# Interface edits in a minibinder against a LysR substrate-binding domain-containing protein

The target was a LysR substrate-binding domain-containing protein from Pseudomonadota.

Target sequence: MPRISTCNPCGCFCWPPSTKVWANTSAVVQFLPRDLAQFLSHNRQVRISLEEALSEATIDAVETGRADIGVFADNVPAPGLETFAYRTDQLVLLVPPDHPLAGLDTIAFVDTLDFDYVALNQGSSLLRRLTDAAHRASKVLNVRIQVSSFDGICRMIEAGLGIGVLPRAAVRPELLGAGLRAIELSDAWARRTLYLGVKSRGGLAPEALRLFEFLSGQPPVG

Starting binder sequence: GYDYLYIYLYGADGPDTDDPDNADIMIRIRVPSELADEVARRRRRAVEEEFPDYRVRIRRAHDHQ

Predicted starting complex, target first:
């Protein structure tokens, strides 16, 4: 019985057996490249497949076994998974250098809502968090432009087309050198948790378990 | 439509080849086709900065849905 149950590829781009990680845009852009580089420096034989997807799709992929490990936002429920804190992030408001808000070091989100926004596409956990926060304040988030990436958000803001909220880690130093201002949001919800999720730690293959233990920062018992 | 970007990273101690089967990491990103060149350029730069000891190759494929 030498064949495994997941043998032949379907005729599209199929990659050889690997540890499968699905993660939302924030994790793929901000955290996983550095963490994976560090992990692979000590685990050179491991192969990693990294799929960028929305948090809901990421959770579904782990639940259905398409992924070994998922990384997703704290505002999307994952009751079928074992979840562990992975990273915390701080949301900031990004504005052009001559914007009325540019002189501030901190701001409450509600005080930004009279300005037009550039935001990620619908379905992103970040847009959902912003929309929910505006609704709690009985206000509306006026999204002028939706884009698919943080790079797109920054480009539109540089062009003077609005302001935007994104994680501090997504604001590259070159943007600040170009005169964009990153203003810390004072709201409690602006500090986010990204979770690691697995179906069960006991069901992970050894390479996936080692990656999980590295990403979670702990051995299973601590 | 949409394209997939496949970003392959090859470790320094692997064969000097572009065969995807020899990559250590494959990153798949689904992008609108009109943004694929821009996204590929930015993601290549970010990956090369974080993985300085790896060779990076990017392939595109249309998403046939």
């Amino acid at each position: 019985m030498p064949r495994i149950s997941t043998c032949n590829p379907c005729g599209c781009f199929c990659w050889p057996p690997s540890t499968k990680v699905w993660a939302n845009t924030s994790a793929v852009v901000q955290f996983l490249p550095r963490d994976l580089a560090q992990f692979l420096s000590h685990n050179r034989q491991v192969r990693i497949s990294l799929e960028e997807a929305l948090s809901e799709a990421t959770i579904d992929a782990v639940e259905t076994g398409r992924a070994d490990i998922g990384v997703f936002a704290d505002n999307v429920p994952a009751p079928g998974l074992e979840t562990f804190a992975y990273r915390t992030d701080q949301l900031v408001l990004l504005v052009p250098p001559d914007h009325p808000l540019a002189g501030l070091d901190t701001i409450a989100f509600v005080d930004t809502l009279d300005f037009d926004y550039v935001a990620l596409n619908q379905g992103s956990s970040l847009l959902r968090r912003l929309t929910d926060a505006a609704h709690r304040a009985s206000k509306v988030l006026n999204v002028r432009i939706q884009v698919s990436s943080f790079d797109g958000i920054c480009r539109m803001i540089e062009a003077g087309l609005g302001i935007g909220v994104l994680p501090r880690a997504a604001v590259r130093p070159e943007l600040l050198g170009a005169g964009l201002r990153a203003i810390e949001l004072s709201d409690a919800w602006a500090r986010r948790t990204l979770y690691l999720g697995v179906k069960s730690r006991g069901g992970l293959a050894p390479e996936a378990l080692r990656l999980f233990e590295f990403l979670s920062g702990q051995p299973p018992v601590g | 439509g949409y394209d997939y970007l496949y970003i392959y990273l090859y470790g320094a101690d692997g064969p000097d080849t572009d065969d995807p089967d020899n990559a250590d990491i494959m990153i798949r990103i689904r992008v609108p086709s009109e943004l694929a060149d821009e996204v590929a350029r930015r993601r290549r730069r970010a990956v090369e900065e974080e993985f300085p000891d790896y060779r990076v190759r990017i392939r595109r494929a249309h998403d046939h849905q």

No measurements were used here; every structure and every effect on binding was predicted.

## Mutant 1: R45E and E49D

The model indicated that R45E and E49D together left the interface intact. In the binder's helix, R45 had formed a salt bridge with target E174, and the new glutamate put a negative charge beside that acid. Position 49 made no lasting contact as either residue. The tolerated charge reversal suggested that this salt bridge contributed little. The starting design remained the current lead.

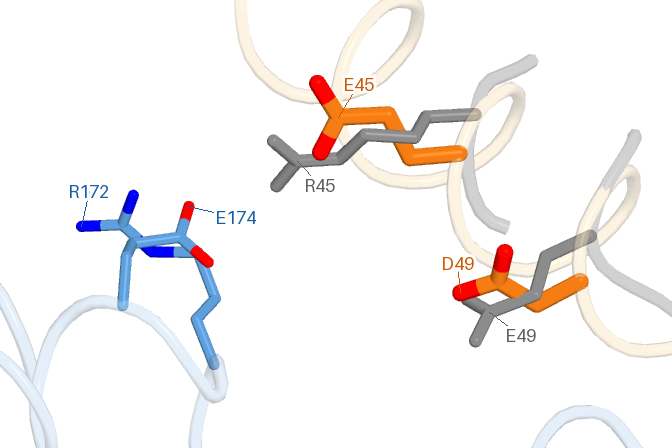
R45E and E49D with target R172 and E174, showing old side chains in gray, new ones in orange and target residues in blue. Throughout, dashed lines are the polar contacts of just the one model drawn; some don't hold up in repeat predictions, and the text doesn't count them.

## Mutant 2: E38I

With E38I, the complex was predicted to form about as readily as before. Binder E38, in the helix, had rested against target R155 and paired with its charge, whereas isoleucine only grazed target E174. This ion pair also appeared dispensable, perhaps because water competes well for charged groups. The edit was not kept.

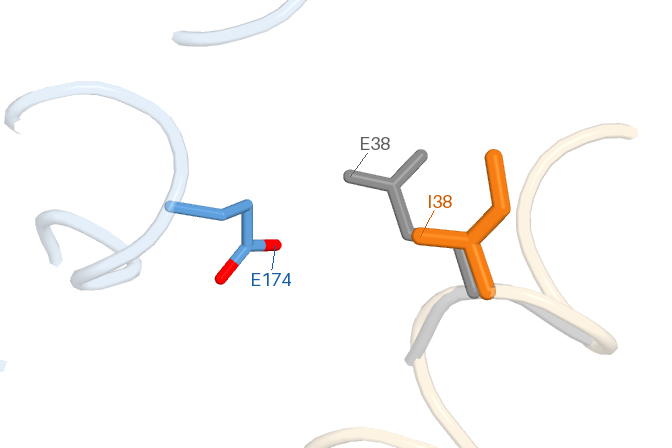
E38I near target E174, with the old binder overlaid on the new pose.

## Mutant 3: D24E and Y54M

What D24E and Y54M did to predicted binding was weaken it. Position 24, in the binder's second strand, retained its backbone hydrogen bond with target I48. Binder loop residue Y54 had brushed target L40, while methionine found no stable partner. These small contact changes did not clearly explain the loss, and neither edit could be blamed alone. Both were dropped.

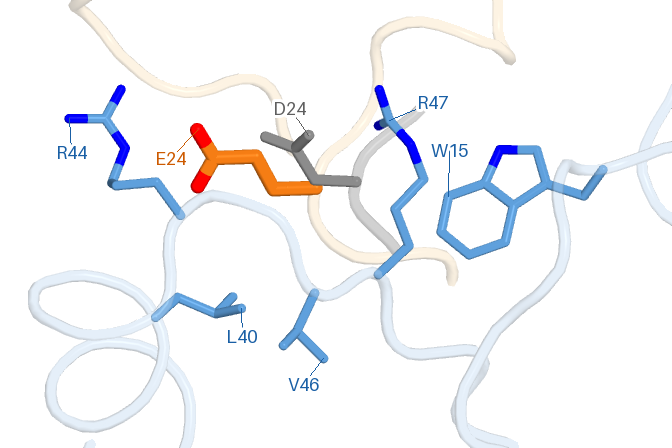
D24E with target W15, L40, R44, V46 and R47.

## Mutant 4: R28V

The computed effect of R28V on binding was detrimental. Valine preserved the second strand's backbone hydrogen bonds with target L50 and E52 and still lay against target E51. However, the salt bridge to E51 disappeared, and the binder shifted on the target. Since valine generally suits a strand, the likely cause was the missing charge pair, which may have helped hold the binder in place. R28 was retained.

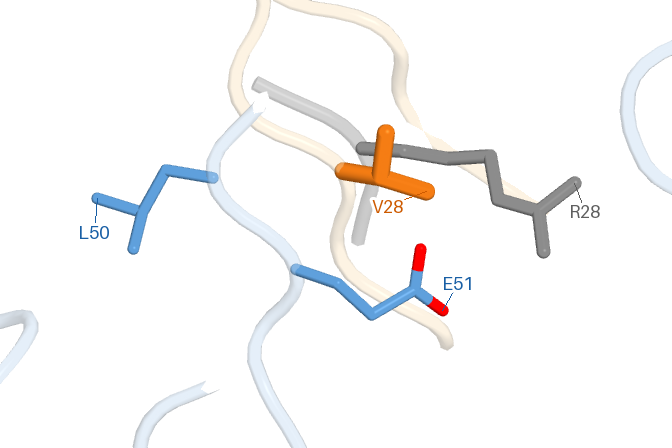
R28V with target L50 and E51.

## Mutant 5: A61Y

Relative to the current lead, A61Y did not appreciably alter the modelled association. Neither side chain engaged the target consistently from this site in the third strand. Elsewhere, binder L35 met target R155 and binder R42 met target L175, while binder E38 approached the like charge of target E158. These rearrangements brought no net advantage, and the edit was set aside.

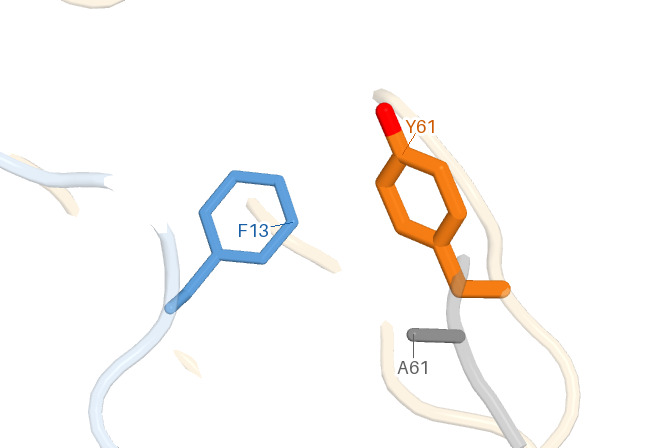
A61Y with target F13.

## Mutant 6: M26Q

According to the model, M26Q weakened the interface. Binder M26, in the second strand, had laid its side chain against target W15 while its backbone bonded to target I48 and L50. The mutant could not be placed reliably on the target, so its contacts were unknown. Glutamine is similar to methionine in length but polar, and was plausibly a poorer partner for the tryptophan ring. M26 was retained.

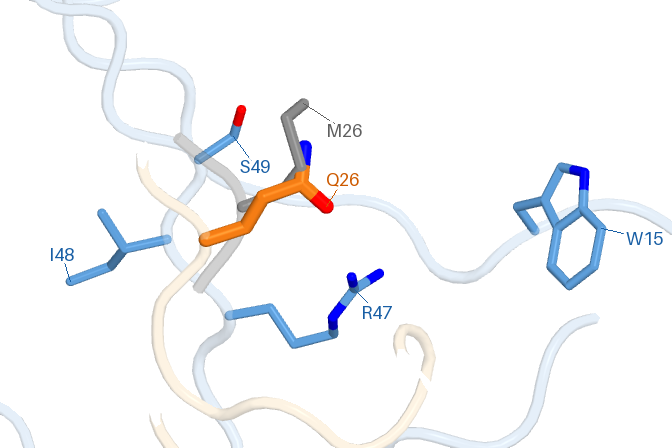
M26Q with target W15, R47, I48 and S49.

## Mutant 7: M26Y and Y54M

With M26Y and Y54M, the complex was predicted to form far less readily. The edits replaced the binder methionine that lay against target W15 and the tyrosine that skimmed target L40, and the resulting binding geometry was uncertain. A rigid, bulky ring may have fitted poorly where flexible methionine had sat, although Y54M could also have contributed. Neither edit was carried forward.

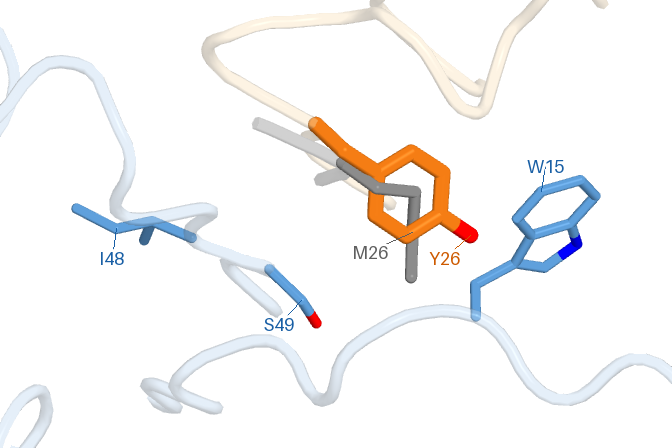
M26Y with target W15, I48 and S49.

## Mutant 8: E50Q

What E50Q did to computed binding was strengthen it. At the end of the binder's helix, E50 had contacted target P33 and formed a salt bridge with target R34. Glutamine kept the proline contact and traded the salt bridge for a hydrogen bond to the backbone of target V29. Binder L35 also settled against target R155.

An amide can donate a hydrogen bond to a backbone carbonyl, which a carboxylate cannot, and it is less costly to shield from water. Either property could have accounted for the gain. This mutant became the current lead.

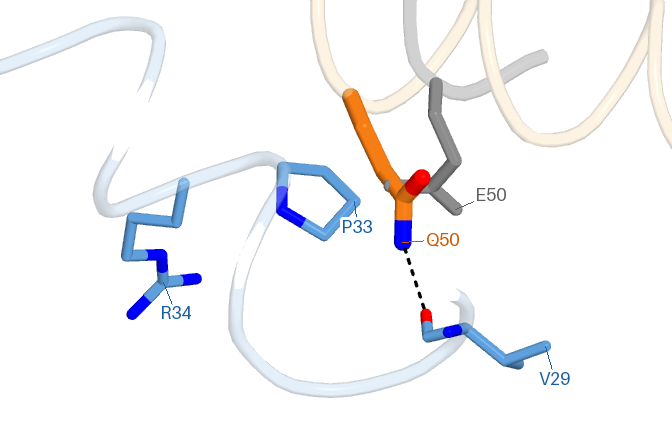
E50Q with target V29, P33 and R34.

## Mutant 9: A23Q

The predicted effect of A23Q on binding was strongly detrimental. Binder A23, in the loop before the second strand, had nestled against target W15. Glutamine lost that contact and only brushed target R47. The size of the penalty suggested that a longer, polar side chain was hard to accommodate where the binder's strand began pairing with the target. A23 was retained.

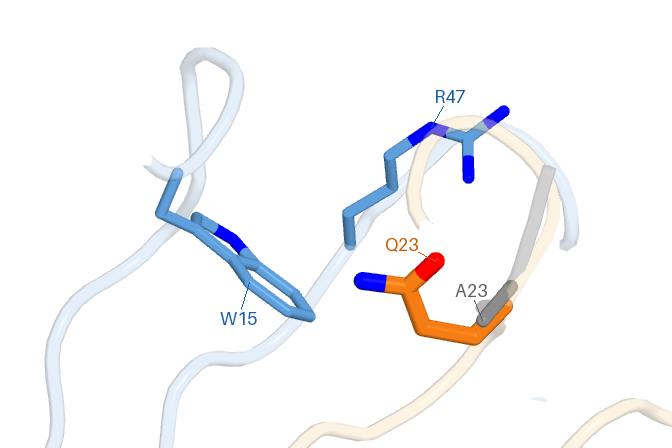
A23Q with target W15 and R47.

## Mutant 10: D21A

Compared with the current lead, D21A left the modelled association essentially unchanged. This binder loop position hydrogen-bonded to target R47 through its backbone, which alanine could also do, probably explaining the tolerance. Binder A23 gained a backbone hydrogen bond to the same arginine, while binder E38 lost a salt bridge that it made with target R172 in the current lead. The edit was not kept.

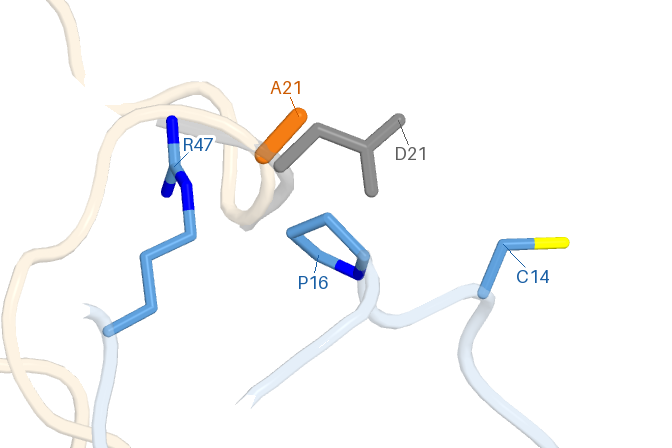
D21A with target C14, P16 and R47.

## Mutant 11: M26Q

The model indicated that M26Q, now made in the lead carrying E50Q, greatly weakened the interface. Binder Q26 maintained the backbone hydrogen bonds with target I48 and L50 but lost the side-chain contact with target W15. Strand pairing alone therefore seemed insufficient at this position. Together with mutant 6, this pointed to nonpolar contact with W15 as an important contribution of methionine. The edit was again rejected.

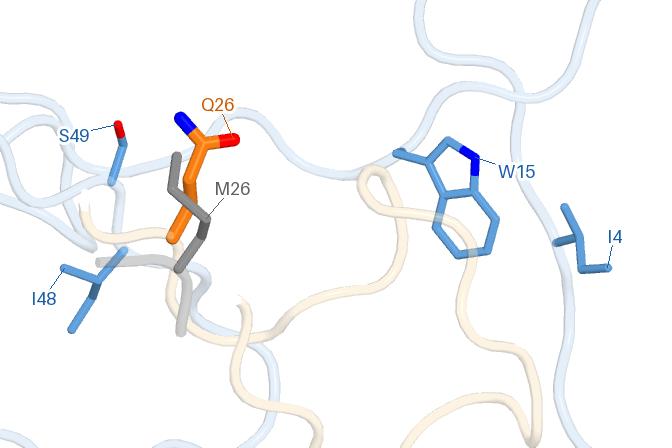
M26Q with target I4, W15, I48 and S49.

## Mutant 12: D24F

With D24F, the complex was expected to form less readily. The backbone hydrogen bond from binder position 24 to target I48 persisted. Binder A23 gained a backbone bond to target R47, while binder D13 lost its salt bridge with target R44. That loss may have mattered, but contacts at the edited site offered no explanation. A preference for the short aspartate would fit both this result and mutant 3, although that mutant carried a second edit. D24 was retained.

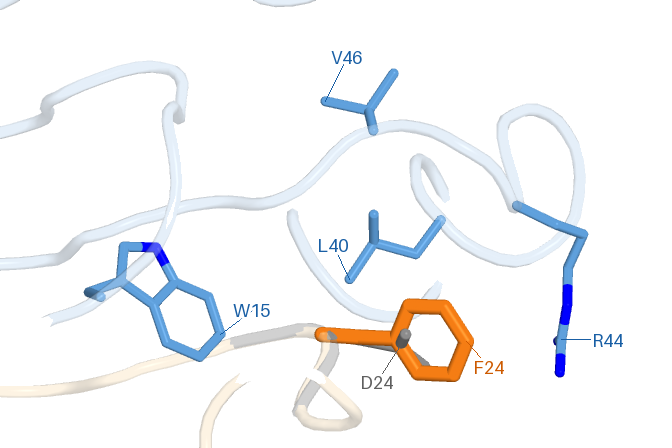
D24F with target W15, L40, R44 and V46.

## Mutant 13: R42S

Relative to the current lead, R42S greatly strengthened the predicted association. In that lead, R42 of the binder's helix had formed a salt bridge with target E174. Serine hydrogen-bonded to E174 instead and sat against target R172. Binder E38 and V39 also came to rest on R172, and binder A23 gained a backbone hydrogen bond to target R47.

Removing a long, positive side chain probably let the target's arginine lie closer along the helix, while the small hydroxyl group preserved a polar link to E174. The mutant, carrying E50Q and R42S, became the current lead.

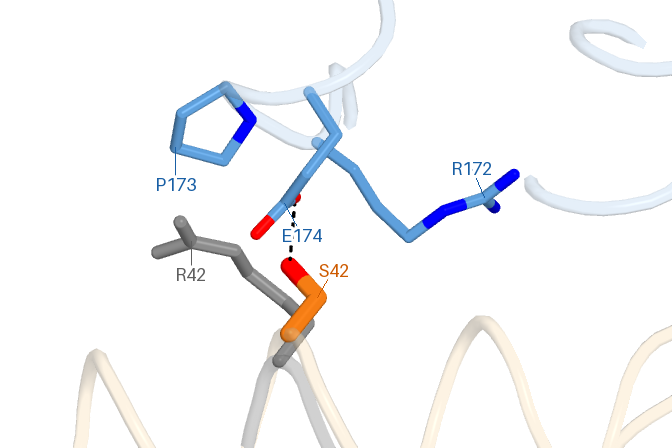
R42S with target R172, P173 and E174.

## Mutant 14: A61R

The modelled effect of A61R on binding was neutral. Arginine reached from the binder's third strand to target F13, whereas alanine had made no persistent contact. As tyrosine had also made little difference, this position appeared peripheral, and an added contact there was not enough to help. The edit was not kept.

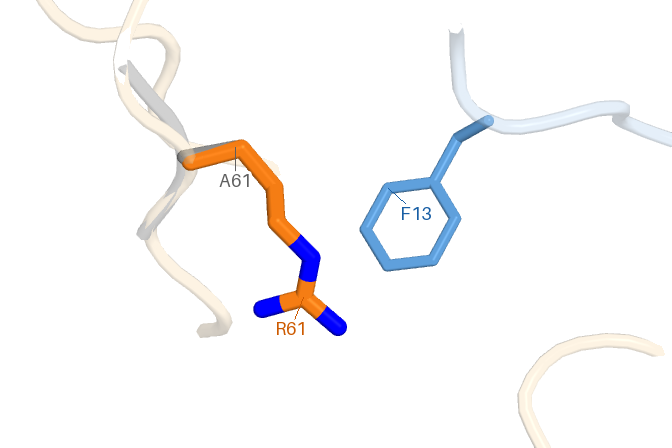
A61R with target F13.

## Mutant 15: V47L and F51V

In the model, V47L and F51V together strengthened the interface. Binder V47, in the helix, had not engaged the target steadily, but the longer leucine reached target P33. In the following loop, binder F51 had touched target P33 and A37, and valine kept only the proline contact. Binder Y54 now met A37, and binder Q50 lay against target R34 and hydrogen-bonded to its backbone.

Enlarging one side chain while shrinking its neighbor may have improved the fit around this target helix, though neither edit was tested alone. Binder A23 lost its contact with target W15 despite the overall gain, suggesting that A23Q had suffered more from added bulk or polarity than from losing that contact. Both edits were carried forward.

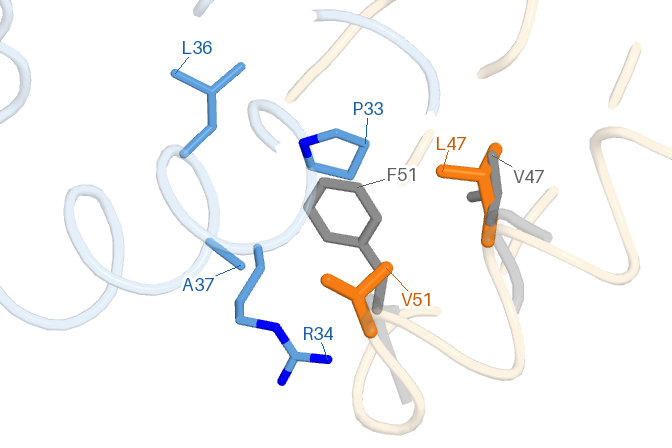
V47L and F51V with target P33, R34, L36 and A37.

## Final design and target preferences

The best design overall was mutant 15, which combined R42S, V47L, E50Q and F51V. It was predicted to bind far better than the starting design, and its interface was modelled with confidence.

Final binder sequence: GYDYLYIYLYGADGPDTDDPDNADIMIRIRVPSELADEVARSRRRALEEQVPDYRVRIRRAHDHQ

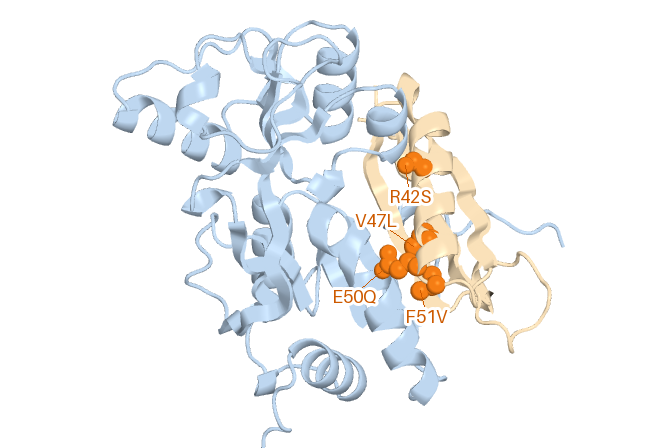
The whole final complex, with the target in pale blue, the binder in pale orange and side chains that differ from the start as orange spheres.

The predictions favored a binder strand, spanning positions 24 to 28, that paired with the backbone of target I48, L50 and E52. Along it, they preferred flexible, nonpolar methionine at 26 against target W15, arginine at 28 opposite target E51, and aspartate at 24, with a small alanine just before the strand at 23. On the binder's helix, they favored a small polar residue at 42 beside target R172 and E174, and a neutral amide at 50 to bond with the backbone of target V29 and R34. Leucine at 47 and valine at 51 were favored as a pair around target P33.

The same predictions argued against glutamine at binder position 23 or 26, phenylalanine at 24, valine at 28 and, less certainly, tyrosine at 26. Binder positions 21, 38, 45, 49 and 61 tolerated the edits tried. Salt bridges were a poor guide by themselves: the one from binder R28 appeared worth keeping, whereas predicted binding improved when those from positions 42 and 50 gave way to neutral, hydrogen-bonding side chains.